Side-chain replacements in a nanobody directed at a Xanthomonas lectin

The target was a lectin from Xanthomonas.

Target sequence: MTNNAMGQLLDAAAHTGAAGVRVVAGVVGADGAVRNGAGYAVAHVSTGHYLVSFQPPFQALDGVSVTQIYPGDGSTCDNAVIIRLDAGQVLLKTGDGGGNQSDRDFSFVAIGQGGALA

Starting nanobody, numbered sequentially along the chain: EVQLVESGGGLVQPGGSLRLSCAASGFTFSETSFGWFRQAPGQEREFVALILRGSGLTDYEDSAKGRFTISRDNAKNTVYLQMNSLKPEDTGVYFCAAIELDAPTGETYTYWGQGTQVTVSS

Predicted structure:
Amino acid sequence: MTNNAMGQLLDAAAHTGAAGVRVVAGVVGADGAVRNGAGYAVAHVSTGHYLVSFQPPFQALDGVSVTQIYPGDGSTCDNAVIIRLDAGQVLLKTGDGGGNQSDRDFSFVAIGQGGALA
Amino acid sequence: EVQLVESGGGLVQPGGSLRLSCAASGFTFSETSFGWFRQAPGQEREFVALILRGSGLTDYEDSAKGRFTISRDNAKNTVYLQMNSLKPEDTGVYFCAAIELDAPTGETYTYWGQGTQVTVSS
């Protein structure tokens, strides 16, 4: 490892701190209520259909993972599917083990580039 | 004050087409996501189509895919629903919806228009 490579790594790390890399995580109830987490709001569009809006929007959204929380029979066929996403919003559907849209609790993690520090 | 005004509904035969319009005022239009919903008599209001703010990405309920197109014209502050190959099952009151994030509170609000009647019958 050269001194130049170490300097580049340190510059990248400094630039991805609170000003660069942003995480928004949350737990959302089946009715669309925000149960945990901050920096987002939820609209319950229709049965099993949710729009998560980031406040503020990401500068660039790098990725989102969504998983249902379902304490009933817990079928591994139950799924949450991201339908559309951009830097400000994630549109997703939740369903039962038969592929029917159904209201479900879910958790998510979104990672991206946040707003710049001044 | 926010306002959504739908137009373009009417009576049409099966297989016909209609274009619905939704004039939006009082919103920051380019930063608002819009949708169309429909309600048949005795039924709950159902999702039809959504267009996201920013990217303009769209989503449709399964029966509308390939037949309906949601679009927006930011210059006219207007949302459209082009409906082709209409079926009797499409009959209902169609509502424009605006989904807006309230920055001060961090909550989302859904605003609704008055609706426009679409009737598909032979």

All structures and effects on binding were computed, not measured.

1. The first variant combined S33D in CDR1 with L52F in CDR2. The binder's Ser33 had hydrogen-bonded to target Gln89, and its Leu52 had rested against target Leu51 and Gln89. The pair was predicted to be severely damaging, so the starting design remained the running best. No reliable bound arrangement emerged. A partly buried carboxylate or an oversized ring could each have been responsible.

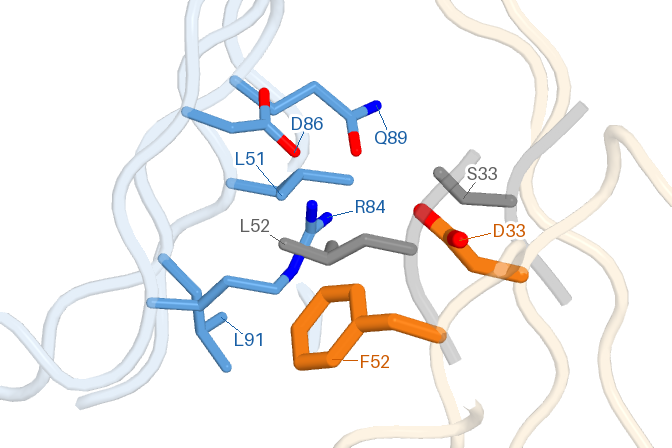
S33D and L52F with target Leu51, Arg84, Asp86, Gln89 and Leu91; old side chains are gray, new ones orange and target residues blue. These views use one predicted model apiece and draw its polar contacts as dashes; only those that persist from model to model count as bonds in the text.

2. P104A and T110R altered two CDR3 residues that had no consistent contact with the lectin. This variant was predicted to bind better and became the running best. Ala104 made no lasting contact either, but Arg110 hydrogen-bonded to the backbone of target His44 and Val45 and lay against Val45. Arginine's reach and multiple hydrogen-bond donors offered the likeliest explanation, although the replacements were not tested separately.

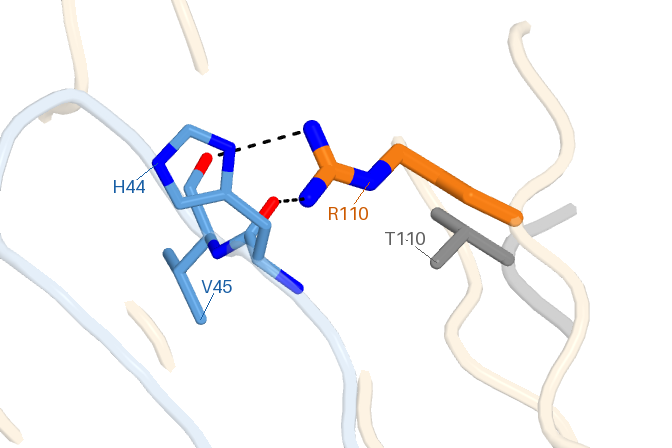
T110R beside target His44 and Val45.

3. R53K in CDR2 was paired with I99M in CDR3. The binder's Arg53 had hydrogen-bonded to the backbone of target Gly88 and, through its own backbone, to Gln89; Ile99 had touched target Ala43 and Leu51. The replacements were expected to hurt badly and were dropped. The complex could not be modelled with confidence, leaving the cause unresolved, but conserving charge and hydrophobicity had evidently not sufficed.

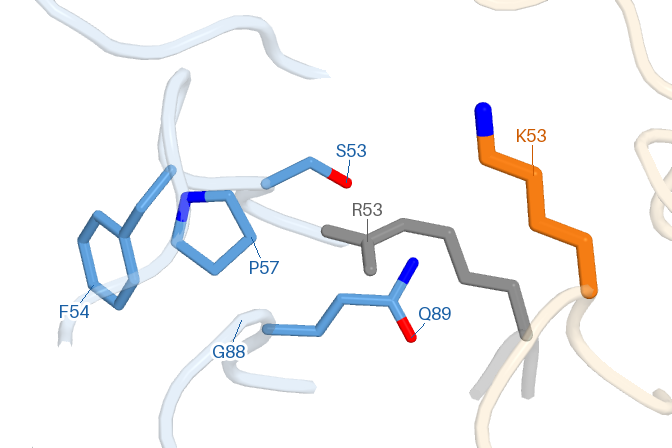
R53K with target Phe54, Gly88 and Gln89.

4. L52H and L101N replaced two binder leucines, the first lying against target Leu51 and Gln89, the second, in CDR3, against target Gln55. Predicted binding was far worse, and the running best stood. No dependable placement was found. Polar groups are costly to withdraw from water without suitable partners, a penalty that might have applied at either site.

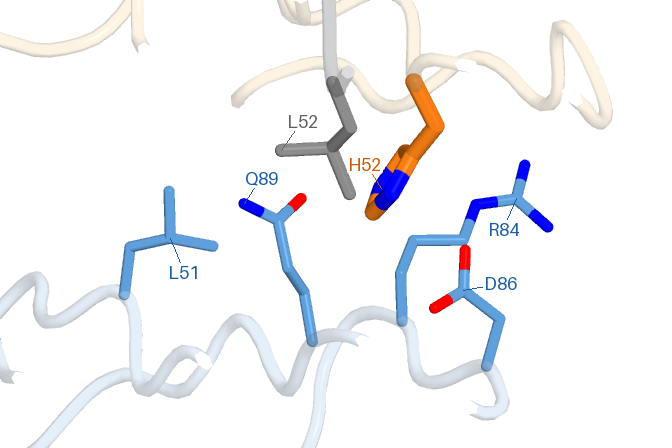
L52H among target Leu51, Arg84, Asp86 and Gln89.

5. Next came S33P and A103G. In the running best, Ser33 only grazed target Leu51 and Gln89, while Ala103 in CDR3 had no regular partner. The combination was predicted to be advantageous and was carried forward. Pro33 settled against target Leu51, and Gly103 brushed target Gln55. Binder Leu57 gained contact with target Asp86, and Leu101 exchanged target Gln55 for Val42. Meanwhile, Ile99 lost its packing against target Ala43, and binder Lys65 approached the like-charged target Lys93. Proline's nonpolar ring, glycine's flexibility or both may have outweighed these costs.

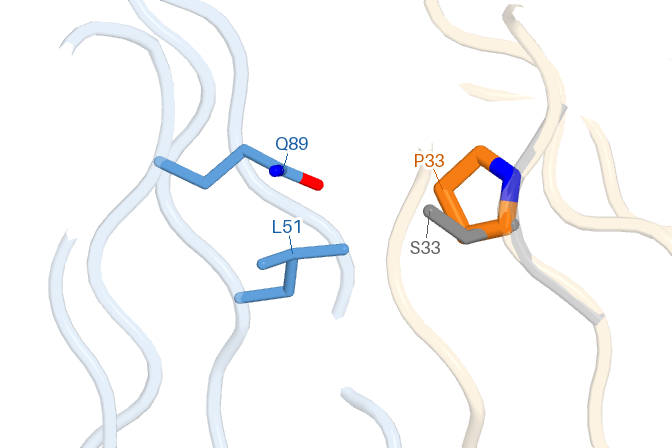
S33P beside target Leu51 and Gln89.

6. D102N and Y109R changed two CDR3 residues without persistent target contacts. Together they were expected to help, and this variant became the running best. Asn102 only skimmed target Ala41 and Gln55, and Arg109 found no steady partner. The binder became more positively charged, but the contacts did not explain the gain.

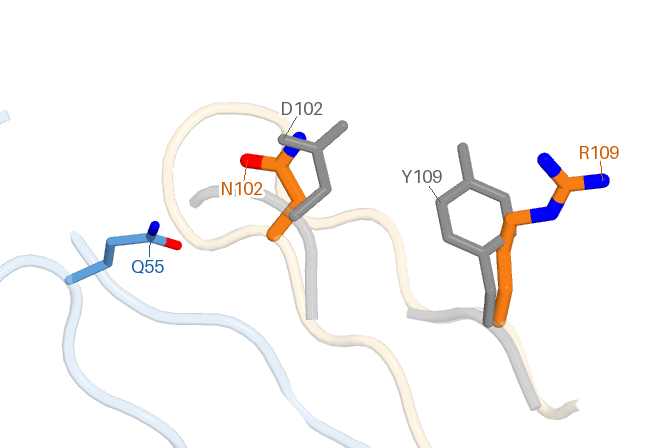
D102N and Y109R, shown with target Gln55.

7. L52S was combined with T108Y. Leu52 had covered target Leu51 and Gln89, while Thr108 in CDR3 had touched target Val42 and hydrogen-bonded to its backbone. The variant was predicted to bind much worse and was set aside. Ser52 hydrogen-bonded to target Gln89 but no longer reached Leu51, and neighbouring binder Arg53 lost its hold on Gln89. Tyr108 spread over target Val42, Ala43 and His44, bonding to the His44 backbone instead. Contacts gained here and elsewhere apparently could not replace those surrendered.

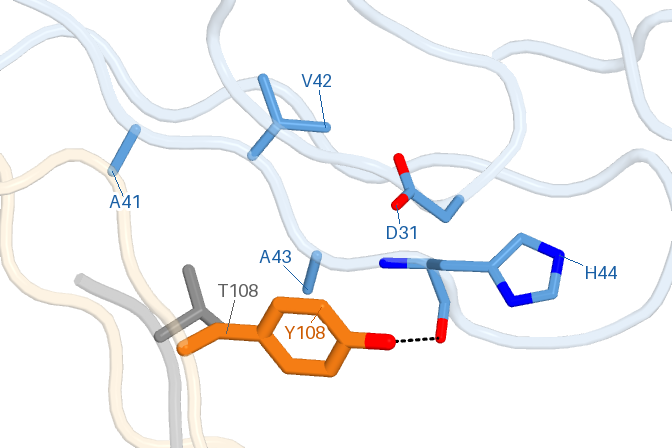
T108Y with target Ala41, Val42, Ala43 and His44.

8. L50N and R110N introduced two asparagines. Leu50 in CDR2 had met target Leu91, and Arg110 had engaged the backbone of target His44 and Val45. The predicted effect was highly damaging, and neither replacement was kept. The binding geometry was too uncertain to read. Asparagine plausibly lacked the hydrophobic surface suited to the first site, the length suited to the second, or both.

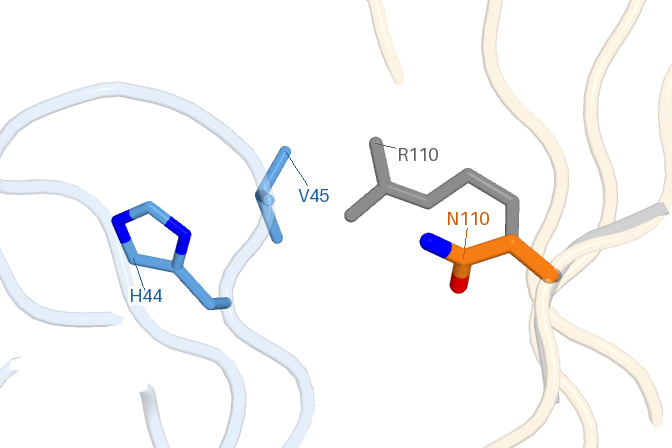
R110N, laid onto the earlier design's pose, with target His44 and Val45.

9. I99W and T108W placed two tryptophans in CDR3. Ile99 had made only glancing contact with target Ala43 and Val45, and Thr108 had bonded to the target's Val42 backbone. The pair was expected to hurt, leaving the running best unchanged. Trp99 pressed against target Ala43 and Val45, and Trp108 covered target Ala41, Val42, Ala43 and Ser53. However, the backbone bond disappeared, and binder Leu101 lost target Ala41 and Val42. The large rings may have displaced existing interactions without supplying better ones.

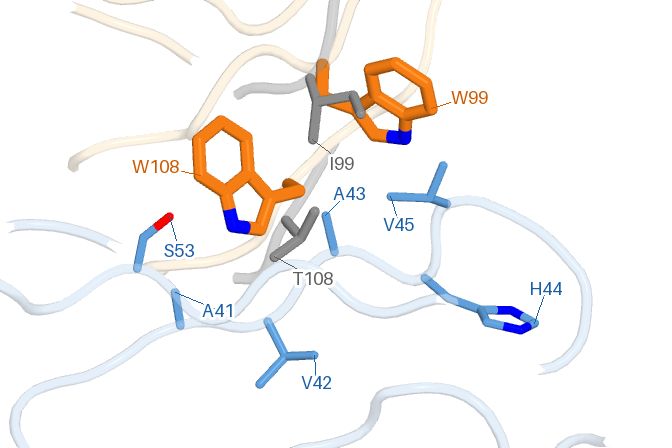
I99W and T108W with target Ala41 through Val45 and Ser53.

10. L101V and R110K shortened two side chains. Leu101 had spanned target Ala41, Val42, Ala43 and Ser53, and Arg110 had both bonded to the target backbone and leaned on Val45. This variant was predicted to bind worse and was not retained. Val101 touched only target Gln55. Lys110 preserved the bonds to target His44 and Val45 but lost the packing, so reduced surface contact at either position was a plausible cause.

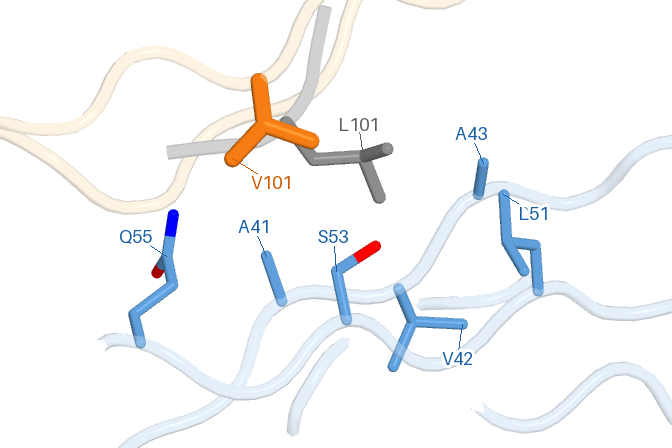
L101V with target Ala41, Val42, Ala43, Ser53 and Gln55.

11. R53G and R110F replaced two binder arginines. Arg53 had lain against target Gly88 and Gln89, hydrogen-bonding to Gln89 and to the backbone of Phe54 and Gly88; Arg110 had held target His44 and Val45. The pair was predicted to be tolerated, with essentially no change, and the running best stayed. Gly53 kept the bond from its own backbone to target Gln89, Phe110 met target Ala43, and binder Ser55 gained a hydrogen bond to target Asp86. Neither arginine appeared indispensable, though the new contacts may have masked losses.

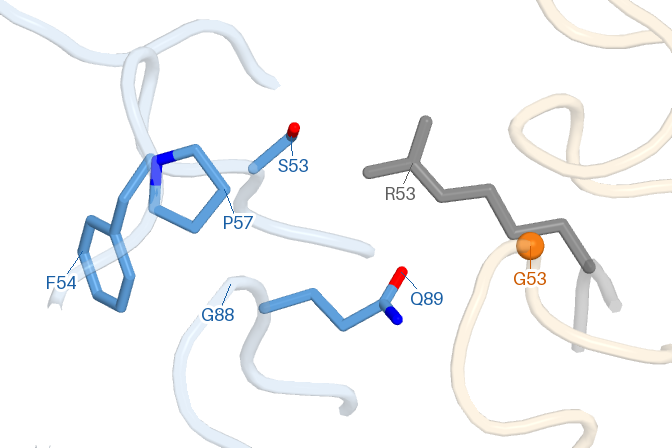
R53G with target Phe54, Gly88 and Gln89.

12. L101Y and R110Y put tyrosines where Leu101 had covered target Ala41 through Ala43 and Ser53, and where Arg110 had bonded to target His44 and Val45. Much worse binding was predicted, and both were discarded. Tyr101 touched target Ala41, Ser53 and Gln55, leaving Val42 and Ala43. Tyr110 met target Ala43 and kept the backbone bond to His44. Since a ring at 110 had been tolerated in variant 11, suspicion fell mainly, though inconclusively, on the fit of Tyr101.

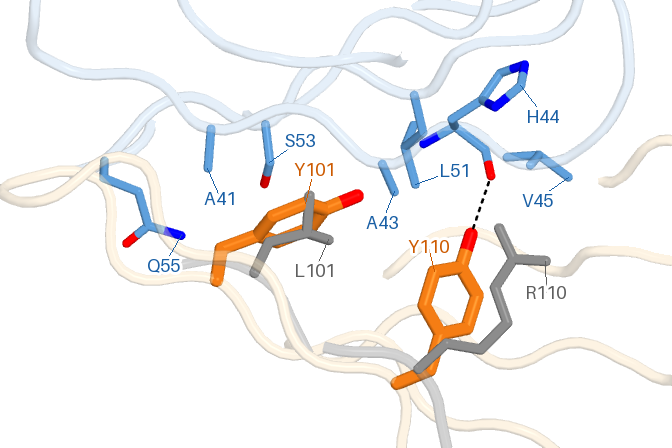
L101Y and R110Y with target Ala41, Ala43, His44, Val45, Ser53 and Gln55.

13. R53T accompanied L101N. Binder Arg53 had engaged target Phe54, Gly88 and Gln89, while Leu101 had occupied the target patch of Ala41 through Ala43 and Ser53. The combination was predicted to be damaging and was not adopted. Thr53 hydrogen-bonded to target Gln89, and Asn101 touched target Ala41 and bonded to Ser53. Because even glycine had been accommodated at binder position 53, lost nonpolar coverage at 101 seemed the likelier cause.

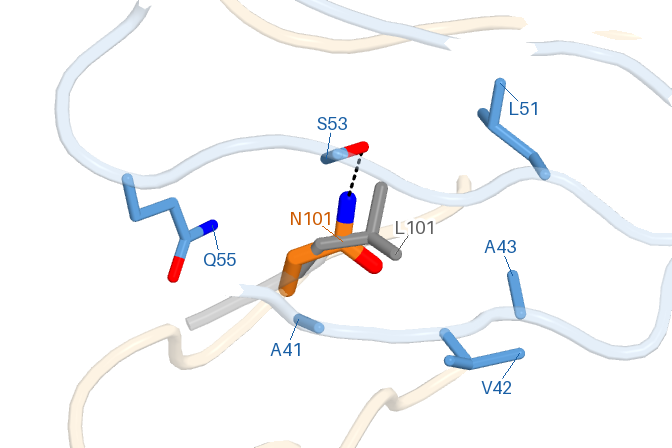
L101N with target Ala41, Val42, Ala43 and Ser53.

14. L50F and L101I exchanged hydrophobic residues. Leu50 had contacted target Leu91, and Leu101 the same patch around target Ala43. These replacements were expected to hurt greatly, and the running best kept both leucines. Phe50 reached target Val45, Leu51 and Leu91, but Ile101 scarcely met target Ser53 and Gln55, and binder Arg53 lost its backbone bond to target Gln89. The ring may have shifted CDR2, or isoleucine, branching nearer the backbone, may have fitted the patch poorly.

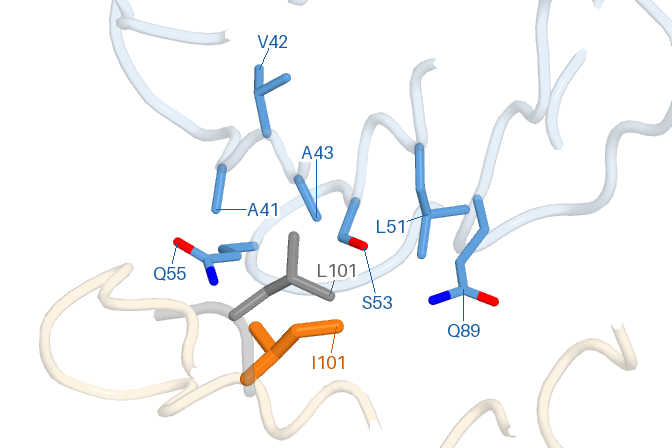
L101I with target Ala41, Val42, Ala43, Ser53 and Gln55.

15. P33I was tried with D59I. Pro33 had rested on target Leu51, while Asp59 in CDR2 had hydrogen-bonded to target His49, touched Leu91 and formed a salt bridge with Lys93. The variant was predicted to bind far worse and was rejected. It yielded no trustworthy complex. Isoleucine could reproduce neither polar interaction of the aspartate, a reasonable explanation, although losing proline's rigidity might also have mattered.

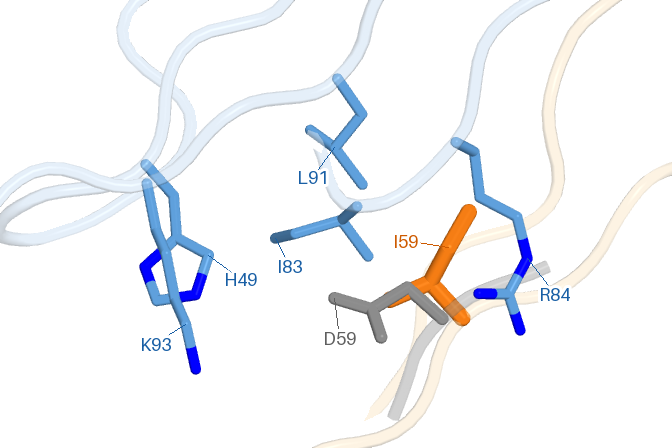
D59I among target His49, Ile83, Arg84, Leu91 and Lys93.

16. D59T and R110Q substituted neutral polar residues for charged ones. Asp59 had paired with target His49 and Lys93, and Arg110 with the backbone of target His44 and Val45. Severe damage to binding was predicted, so the running best was retained. The binder's position remained uncertain. As position 110 had accepted an uncharged residue in variant 11, the missing carboxylate at 59 was the stronger suspect.

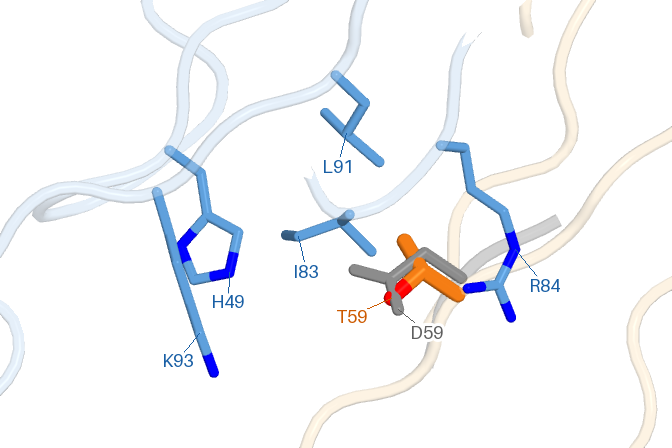
D59T with target His49, Leu91 and Lys93.

17. I99F and T108I replaced Ile99, which had lightly touched target Ala43 and Val45, and Thr108, which had bonded to the target's Val42 backbone. The pair was predicted to be roughly neutral and was not carried forward. Phe99 lay against target Ala43 and Val45, and Ile108 covered target Ala41 through Ala43. Binder Leu101 moved from that stretch to target Gln55, which also gained a bond from the binder's Gly106 backbone. New contacts seemed to balance those lost.

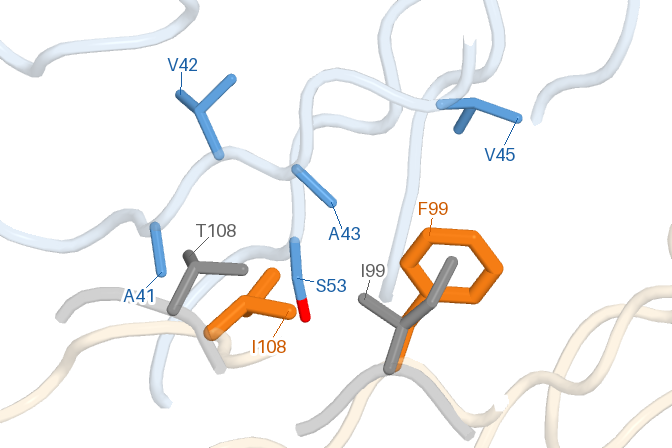
I99F and T108I with target Ala41, Val42, Ala43, Val45 and Ser53.

The best design overall was variant 6, carrying S33P, D102N, A103G, P104A, Y109R and T110R. It was predicted to bind far better than the starting nanobody, with moderate confidence in the modelled interface.

Final sequence: EVQLVESGGGLVQPGGSLRLSCAASGFTFSETPFGWFRQAPGQEREFVALILRGSGLTDYEDSAKGRFTISRDNAKNTVYLQMNSLKPEDTGVYFCAAIELNGATGETRRYWGQGTQVTVSS

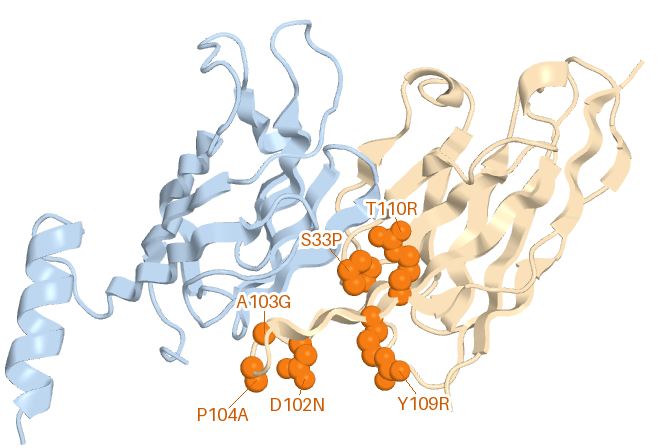
The whole final complex, with the target pale blue, the binder pale orange and side chains that differ from the start as orange spheres.

Because replacements came in pairs, preferences at single positions remained inferences. The predictions favored moderately sized nonpolar side chains against the lectin's strands: binder Pro33 and Leu52 on target Leu51, Leu50 on target Leu91, and Leu101 across target Ala41, Val42, Ala43 and Ser53. Framework Phe47 against target Val45 and His49, and binder Leu57 and Thr58 beside target Arg84, also formed part of the interface but were never varied.

Around this packing, the predictions favored an aspartate at binder position 59, facing target His49 and Lys93. Binder Arg53, Thr108 and Arg110 supplied hydrogen bonds to the target backbone, and the backbone of Gly103 bonded to target Gln55. There was some latitude, since glycine at 53 with phenylalanine at 110 was tolerated, as was phenylalanine at 99 with isoleucine at 108. The predictions argued against paired tryptophans at 99 and 108, lysine at 53 with methionine at 99, and every variant that replaced binder Leu50, Leu52, Asp59 or Leu101, even when the substitute was as similar as isoleucine is to leucine.